The binder covered a patch of 5-carboxymethyl-2-hydroxymuconate isomerase from Alcaligenaceae made up of a short helical stretch and neighboring loops, where polar side chains lay among exposed prolines and leucines. It was a minibinder of 67 residues that met this surface with its second and third helices. All structures were predicted, and every statement about binding rests on computed assessments of their interfaces rather than on measurement.

Target sequence: MPHIIVEYSSNIEPTCCAADLLQSVHQAALDSGIFEPSAVRTRAAPRSLYLVGQNTDPTAGFIHITARIRPGRTTETLESLLRALVDSTEGYLRTANYAAPLMLNVEIDELPALRLGSRLFN

Starting binder sequence: SERERIRERFERLQRRYGGRSARADRALALLQRELERTGDDPRAWLLLRNLFASVEKQLEAIERENQ

The predicted pose of the binder on its target:
């Protein structure tokens, strides 16, 4: 049910293994304790066509994480989740020794009421 | 064409940096992947230059670290 989308400029890929970044973010969502573990879905969205700011530093990049979750949680819980996602991402970047400028954003995007619920195929 | 110019630049990078380290090879593989998947839109090729410039600087940095 929660969908975590890790969108990033693909220029980070030589240094940042997408699988390890996803695992770090996914584990932070599991460790938050606010989701049924089997319902958490995390995916990478690499972007090779992008612009950063004034487009004056070719080494600049971004990571933008969107957590799409059901409404109804408290502000305190959502802020704790955002901090966990940011901390896990920054922790991974430190382990990878990422050195170029990187804009990191994390946000909640509450799911709309008009949807079909999760369905298990097989 | 812009596609041809970028492909020639990739080939030079491959000759200079290929096989030098795992990180350099991942950088070159990324460029090769994007060359193969980018379609005919000349505006897409212009934006791809950002990725190329970023990766070229990374390759230069990798070479300096290995000296």
């Amino acid at each position: 049910m929660p969908h975590i989308i890790v969108e990033y400029s693909s220029n980070i890929e030589p240094t940042c293994c997408a699988a390890d970044l996803l695992q770090s973010v996914h584990q932070a969502a599991l460790d938050s304790g606010i989701f049924e573990p089997s319902a958490v879905r995390t995916r990478a969205a690499p972007r090779s066509l992008y612009l950063v700011g004034q487009n004056t530093d070719p080494t600049a990049g971004f990571i933008h994480i969107t957590a799409r979750i059901r409404p109804g949680r408290t502000t305190e819980t959502l802020e704790s989740l955002l901090r966990a996602l940011v901390d896990s991402t920054e922790g991974y970047l430190r382990t990878a020794n990422y050195a170029a400028p990187l804009m990191l954003n994390v946000e909640i995007d509450e799911l709309p009421a008009l949807r079909l619920g999760s369905r298990l195929f097989n | 064409s812009e596609r041809e110019r970028i492909r020639e630049r990739f080939e030079r990078l491959q000759r200079r940096y290929g096989g030098r380290s795992a990180r350099a090879d991942r950088a070159l593989a990324l460029l090769q992947r994007e060359l193969e998947r980018t379609g005919d839109d000349p505006r897409a090729w212009l934006l791809l230059r950002n990725l190329f410039a970023s990766v070229e600087k990374q390759l230069e940095a990798i070479e300096r670290e290995n000296q």

In the starting model, binder helix 2 lay against target E13 and P14 and reached S48, while helix 3 ran across N11, L49 to L51, N55, P58 and T59. Each mutant was made from, and compared with, the best design so far.

The first mutant changed A to D at position 53, a helix 3 residue that rested on target P58. It was predicted to bind more tightly and was carried forward. The aspartate only grazed P58, so the contacts did not explain the gain.

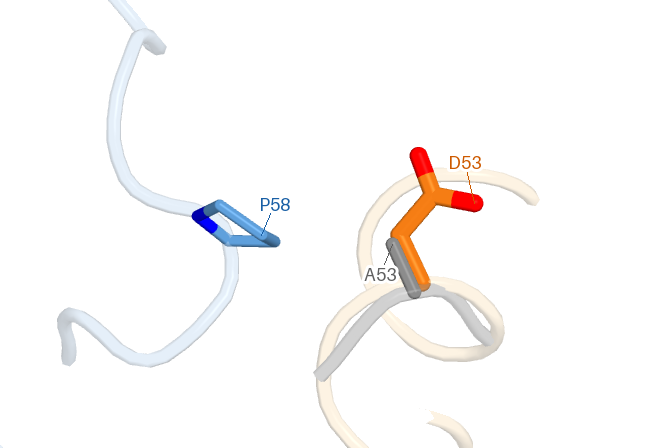
A to D at position 53 beside target P58, with the old side chain in gray, the new one in orange and target residues in blue. Only one of the repeated predictions is pictured each time, with dashes for its possible hydrogen bonds; the text goes by what most predictions agree on, which may be fewer bonds.

One turn along helix 3, the next mutation was K to I at position 57, where the lysine lay against target P58 and T59. Predicted affinity was essentially unchanged, and the mutation was not kept. Isoleucine touched the same two residues, and binder Q58 picked up a contact with target P14. Nonpolar carbon, which both side chains supply, probably mattered more here than charge.

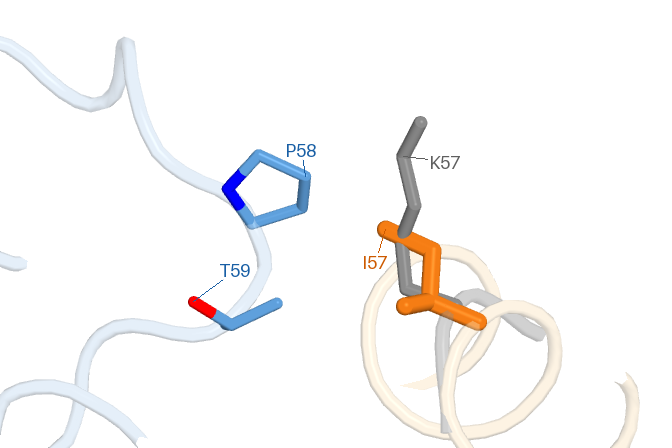
K to I at position 57, with target P58 and T59.

In helix 2, T to H at position 38 replaced a residue with no stable target contact. This was expected to enhance affinity, and it was retained. The histidine packed against target L49, which also gained a contact with binder A44 and lost one with binder L48. The larger ring apparently reached a hydrophobic surface that threonine could not.

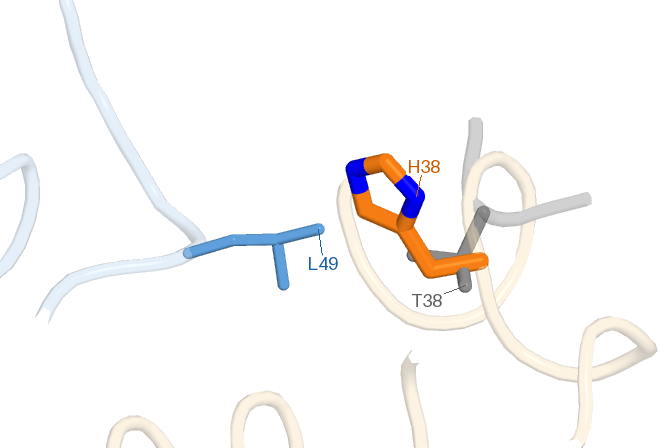
T to H at position 38, with target L49.

The mutation S to V at position 54 removed a helix 3 hydroxyl from a residue that hydrogen-bonded to target N11 and the backbone of P58. The mutant was predicted to bind far more weakly and was discarded. It could not be placed reliably on the target. Valine's branched, nonpolar side chain cannot form hydrogen bonds, which suggested that this site needed a small polar group.

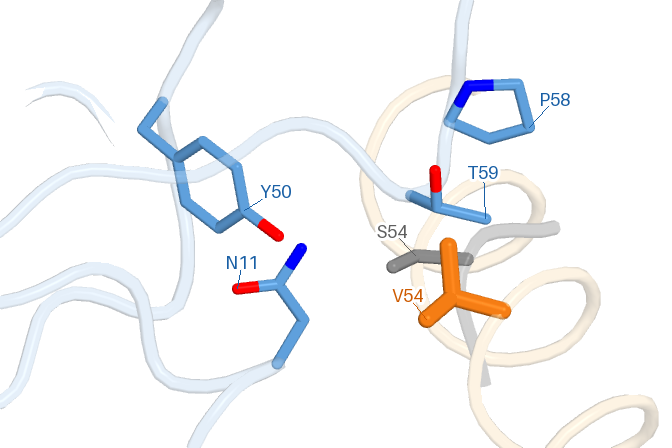
S to V at position 54, with target N11, Y50, P58 and T59.

Three helix 3 mutations were then combined: L to A at position 47, V to I at position 55 and K to I at position 57. Binder L47 had touched target L49 and L51, V55 had no persistent contact, and K57 lay on P58 and T59. Tighter binding was predicted, and all three were adopted. A47 kept the L49 contact, I55 reached N11 and P14, and I57 stayed on P58 and T59. Elsewhere, binder L46 met target L51, D53 settled against P58 and H38 hydrogen-bonded to S48, while N50 lost its bond to the Y50 backbone. Because I57 alone had been neutral, the gain more likely came from position 47, position 55 or the combination.

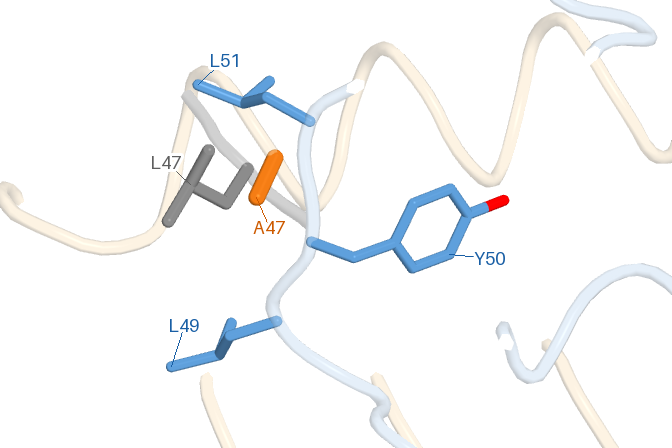
L to A at position 47, with target L49, Y50 and L51.

The next mutant carried R to N at position 26, L to F at position 46 and I to A at position 57. The original residues had hydrogen-bonded to the target P14 backbone, touched L51, and covered P58 and T59, respectively. A large drop in affinity was expected, and the set was dropped. N26 touched P14 without the hydrogen bond, F46 remained on L51, and A57 only brushed its partners. Binder D53 also lost its packing on P58, although N50 regained its bond to Y50 and touched L51. Shortening two interface side chains may have cost more than was recovered, but no single mutation could be blamed.

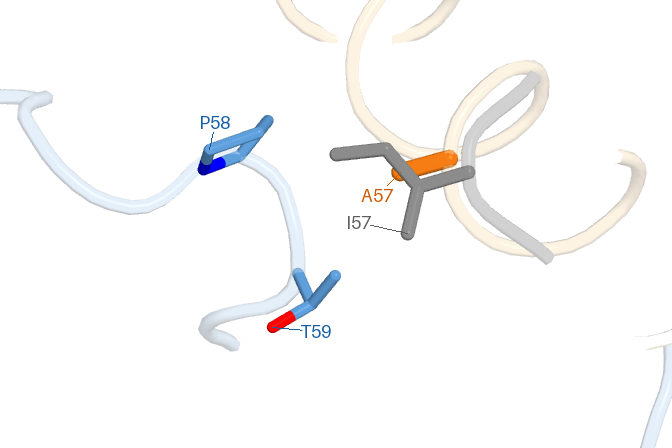
I to A at position 57, with target P58 and T59.

In helix 2, R to N at position 33 altered the residue that formed a salt bridge with target E13. This mutant was predicted to bind much more weakly and was set aside. Asparagine made no lasting contact, binder L30 came off P14, and H38 lost its bond to S48. The long, positive arginine thus appeared both to pair with the glutamate and to hold the helix in position.

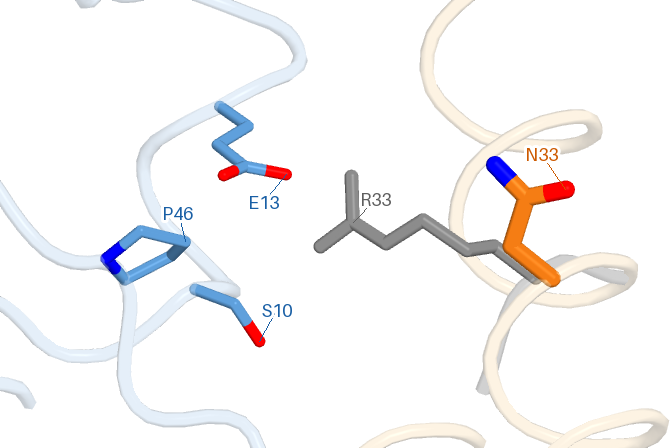
R to N at position 33, with target S10, E13 and P46.

Another helix 3 mutant combined N to Y at position 50, L to M at position 51 and I to M at position 55. Binder N50 had touched target N55, L51 had touched N11 and Y50, and I55 had touched N11 and P14. These mutations were expected to reduce affinity sharply and were not kept. No dependable bound arrangement emerged. A bulky ring and two longer, flexible side chains may have fitted this face poorly, though their effects were not separable.

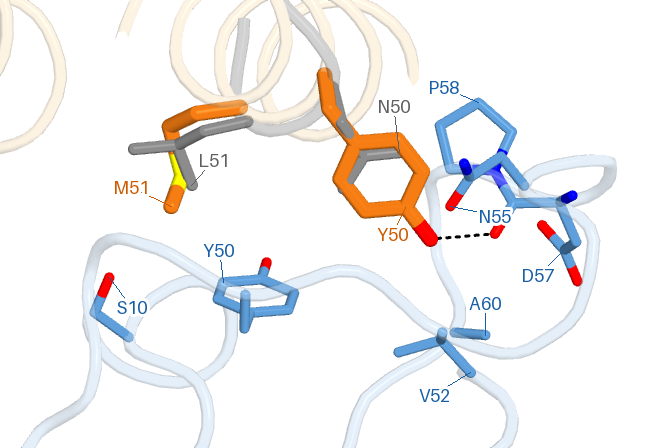
N to Y at position 50 and L to M at position 51, with nearby target residues including S10, Y50, N55 and P58.

The mutations R to S at position 26, L to F at position 30 and Q to H at position 58 were made together. Binder R26 and Q58 had hydrogen-bonded to the backbones of target P14 and N11, respectively, and L30 had nestled against S10, E13 and P14. Much weaker binding was predicted, and the mutant was discarded. Its placement was uncertain. Loss of the backbone bonds or crowding by phenylalanine could each have contributed.

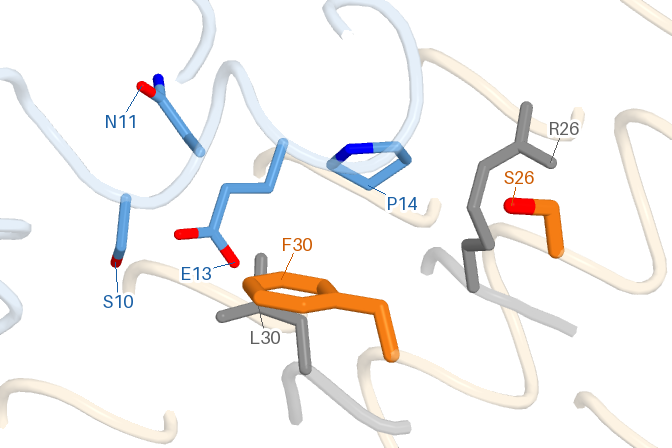
L to F at position 30 and R to S at position 26, with target S10, N11, E13 and P14.

The following mutant had G to A at position 18 in a loop, R to A at position 37 in helix 2, and N to Q at position 66 in helix 3. Of these, only R37 had touched the target, lightly, at S48. The combination was expected to enhance affinity and became the best design so far. None of the new residues made a stable contact, so any benefit was presumably indirect, perhaps through the binder's own fold.

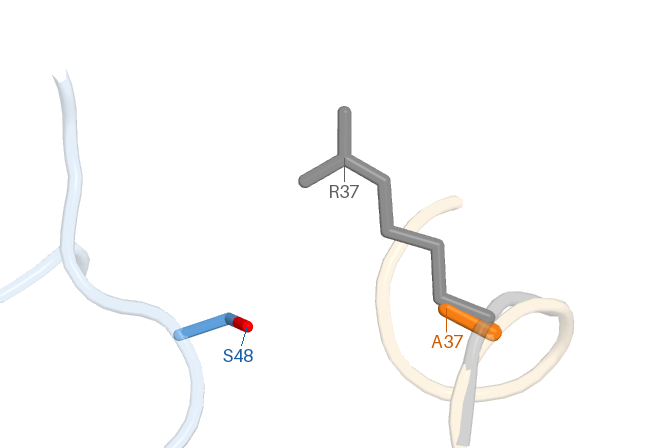
R to A at position 37, with target S48.

Next came R to Y at position 23, A to R at position 27 and S to E at position 54. The first two positions had rested on target P14, and S54 had bonded to N11 and P58. The mutant was predicted to bind far more weakly and was rejected. Modelling gave no reliable complex. The result fitted a need for serine at position 54, but a long arginine in place of A27 could also have crowded P14.

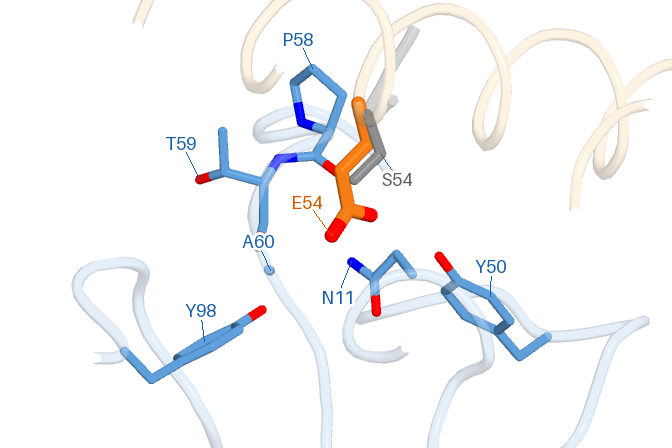
S to E at position 54, laid onto the earlier design's pose, with target residues including N11, Y50, P58 and T59.

A further mutant introduced D to G at position 40 in a loop, with W to M at position 45 and E to A at position 65 in helix 3. None of these residues had a sustained target contact. Expected affinity stayed about the same, and the mutations were not adopted. The replacements also stayed clear of the target, consistent with the lack of effect.

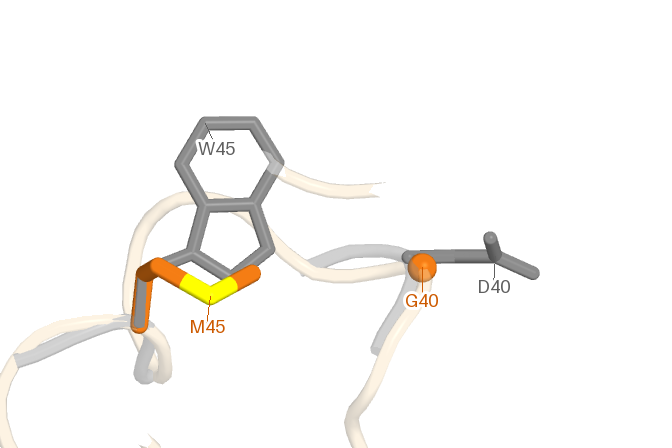
D to G at position 40 and W to M at position 45, with no target residue close enough to be drawn.

The mutations R to D at position 23, L to F at position 51 and Q to I at position 58 affected residues that had touched target P14, touched N11 and Y50, and bonded to the N11 backbone, respectively. Together they were expected to reduce affinity greatly, and they were abandoned. The binder had no well-defined placement. Isoleucine cannot supply glutamine's side-chain hydrogen bond, but the charge reversal or the larger ring may have mattered as much.

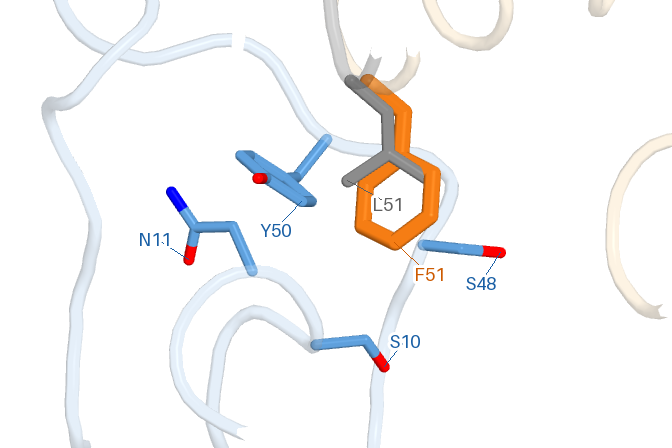
L to F at position 51, with target S10, N11, S48 and Y50.

In helix 3, A to I at position 47 enlarged a residue that sat against target L49. Weaker binding was predicted, so alanine stayed. Isoleucine still touched L49, but binder A44 lost that contact and L46 lost target L51. The extra bulk probably held the helix away from the loop.

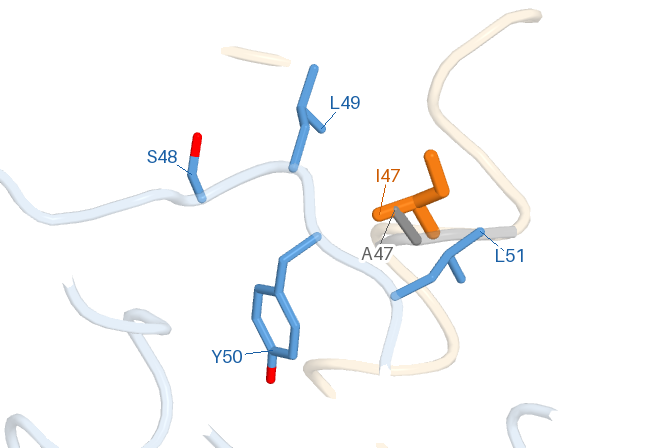
A to I at position 47, with target S48, L49, Y50 and L51.

Another mutant joined L to V at position 30, R to Q at position 33 and I to L at position 57. The original residues had covered target S10, E13 and P14, paired with E13, and lain on P58 and T59, respectively. It was predicted to bind much more weakly and was not retained. No trustworthy complex was obtained. Loss of the salt bridge was a plausible cause, given the earlier result with asparagine, although the other two mutations were not tested alone.

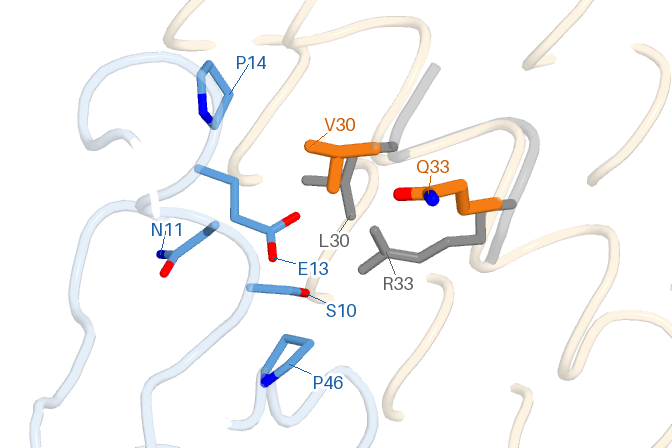
L to V at position 30 and R to Q at position 33, with target S10, N11, E13, P14 and P46.

In helix 3, N to Q at position 50 lengthened a side chain that packed against target N55. This was expected to reduce affinity, and asparagine was kept. Glutamine only skimmed N55, D57 and P58, suggesting that one extra methylene carried the amide out of its snug position.

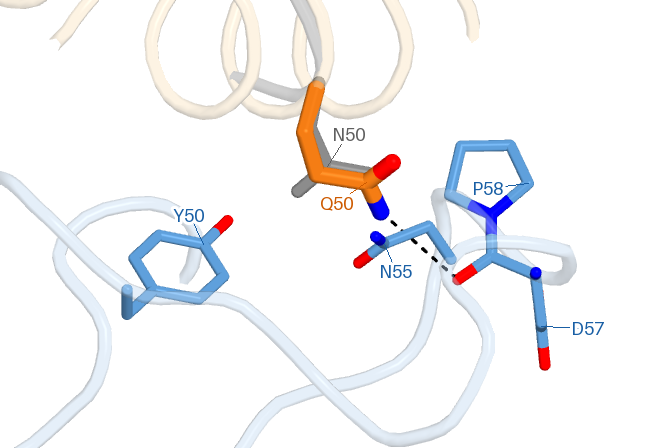
N to Q at position 50, with target Y50, N55, D57 and P58.

The best design overall was the mutant that added A18, A37 and Q66 to the previously retained H38, A47, D53, I55 and I57. Its interface was modelled with confidence, and it was predicted to bind far more tightly than the starting design.

Final binder sequence: SERERIRERFERLQRRYAGRSARADRALALLQRELEAHGDDPRAWLALRNLFDSIEIQLEAIEREQQ

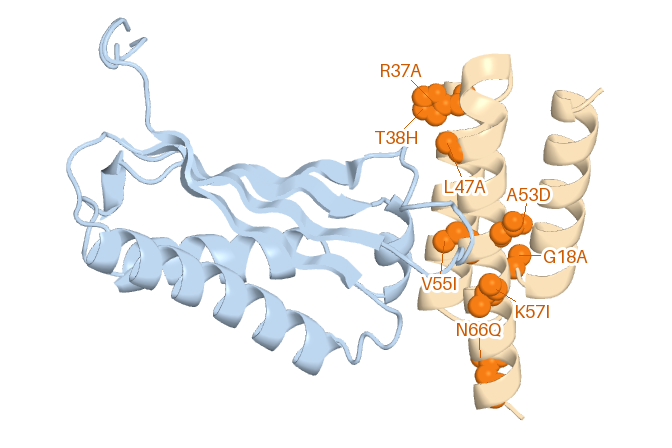
The final complex, with the target in pale blue, the binder in pale orange and side chains that differ from the start as orange spheres.

Overall, the predictions favored a binder with two polar anchors: a long, positive side chain at position 33 to pair with target E13, and a small hydroxyl at position 54 to bond with N11 and the P58 backbone. Around the target's L49 loop, they favored histidine at position 38 and alanine over isoleucine at position 47, and beside target N55 they preferred the short amide of binder N50. Position 57 accepted lysine or isoleucine over P58 and T59, while aspartate was preferred to alanine at position 53 for reasons that remained unclear.

The predictions also favored keeping binder R23, A27, L30, L51 and I55 packed around the target's S10 to P14 stretch, with R26 and Q58 bonding to its backbone, although these positions were changed only in combinations. The changes to avoid were neutralizing position 33, replacing the hydroxyl at position 54, and adding bulk at positions 47 and 50.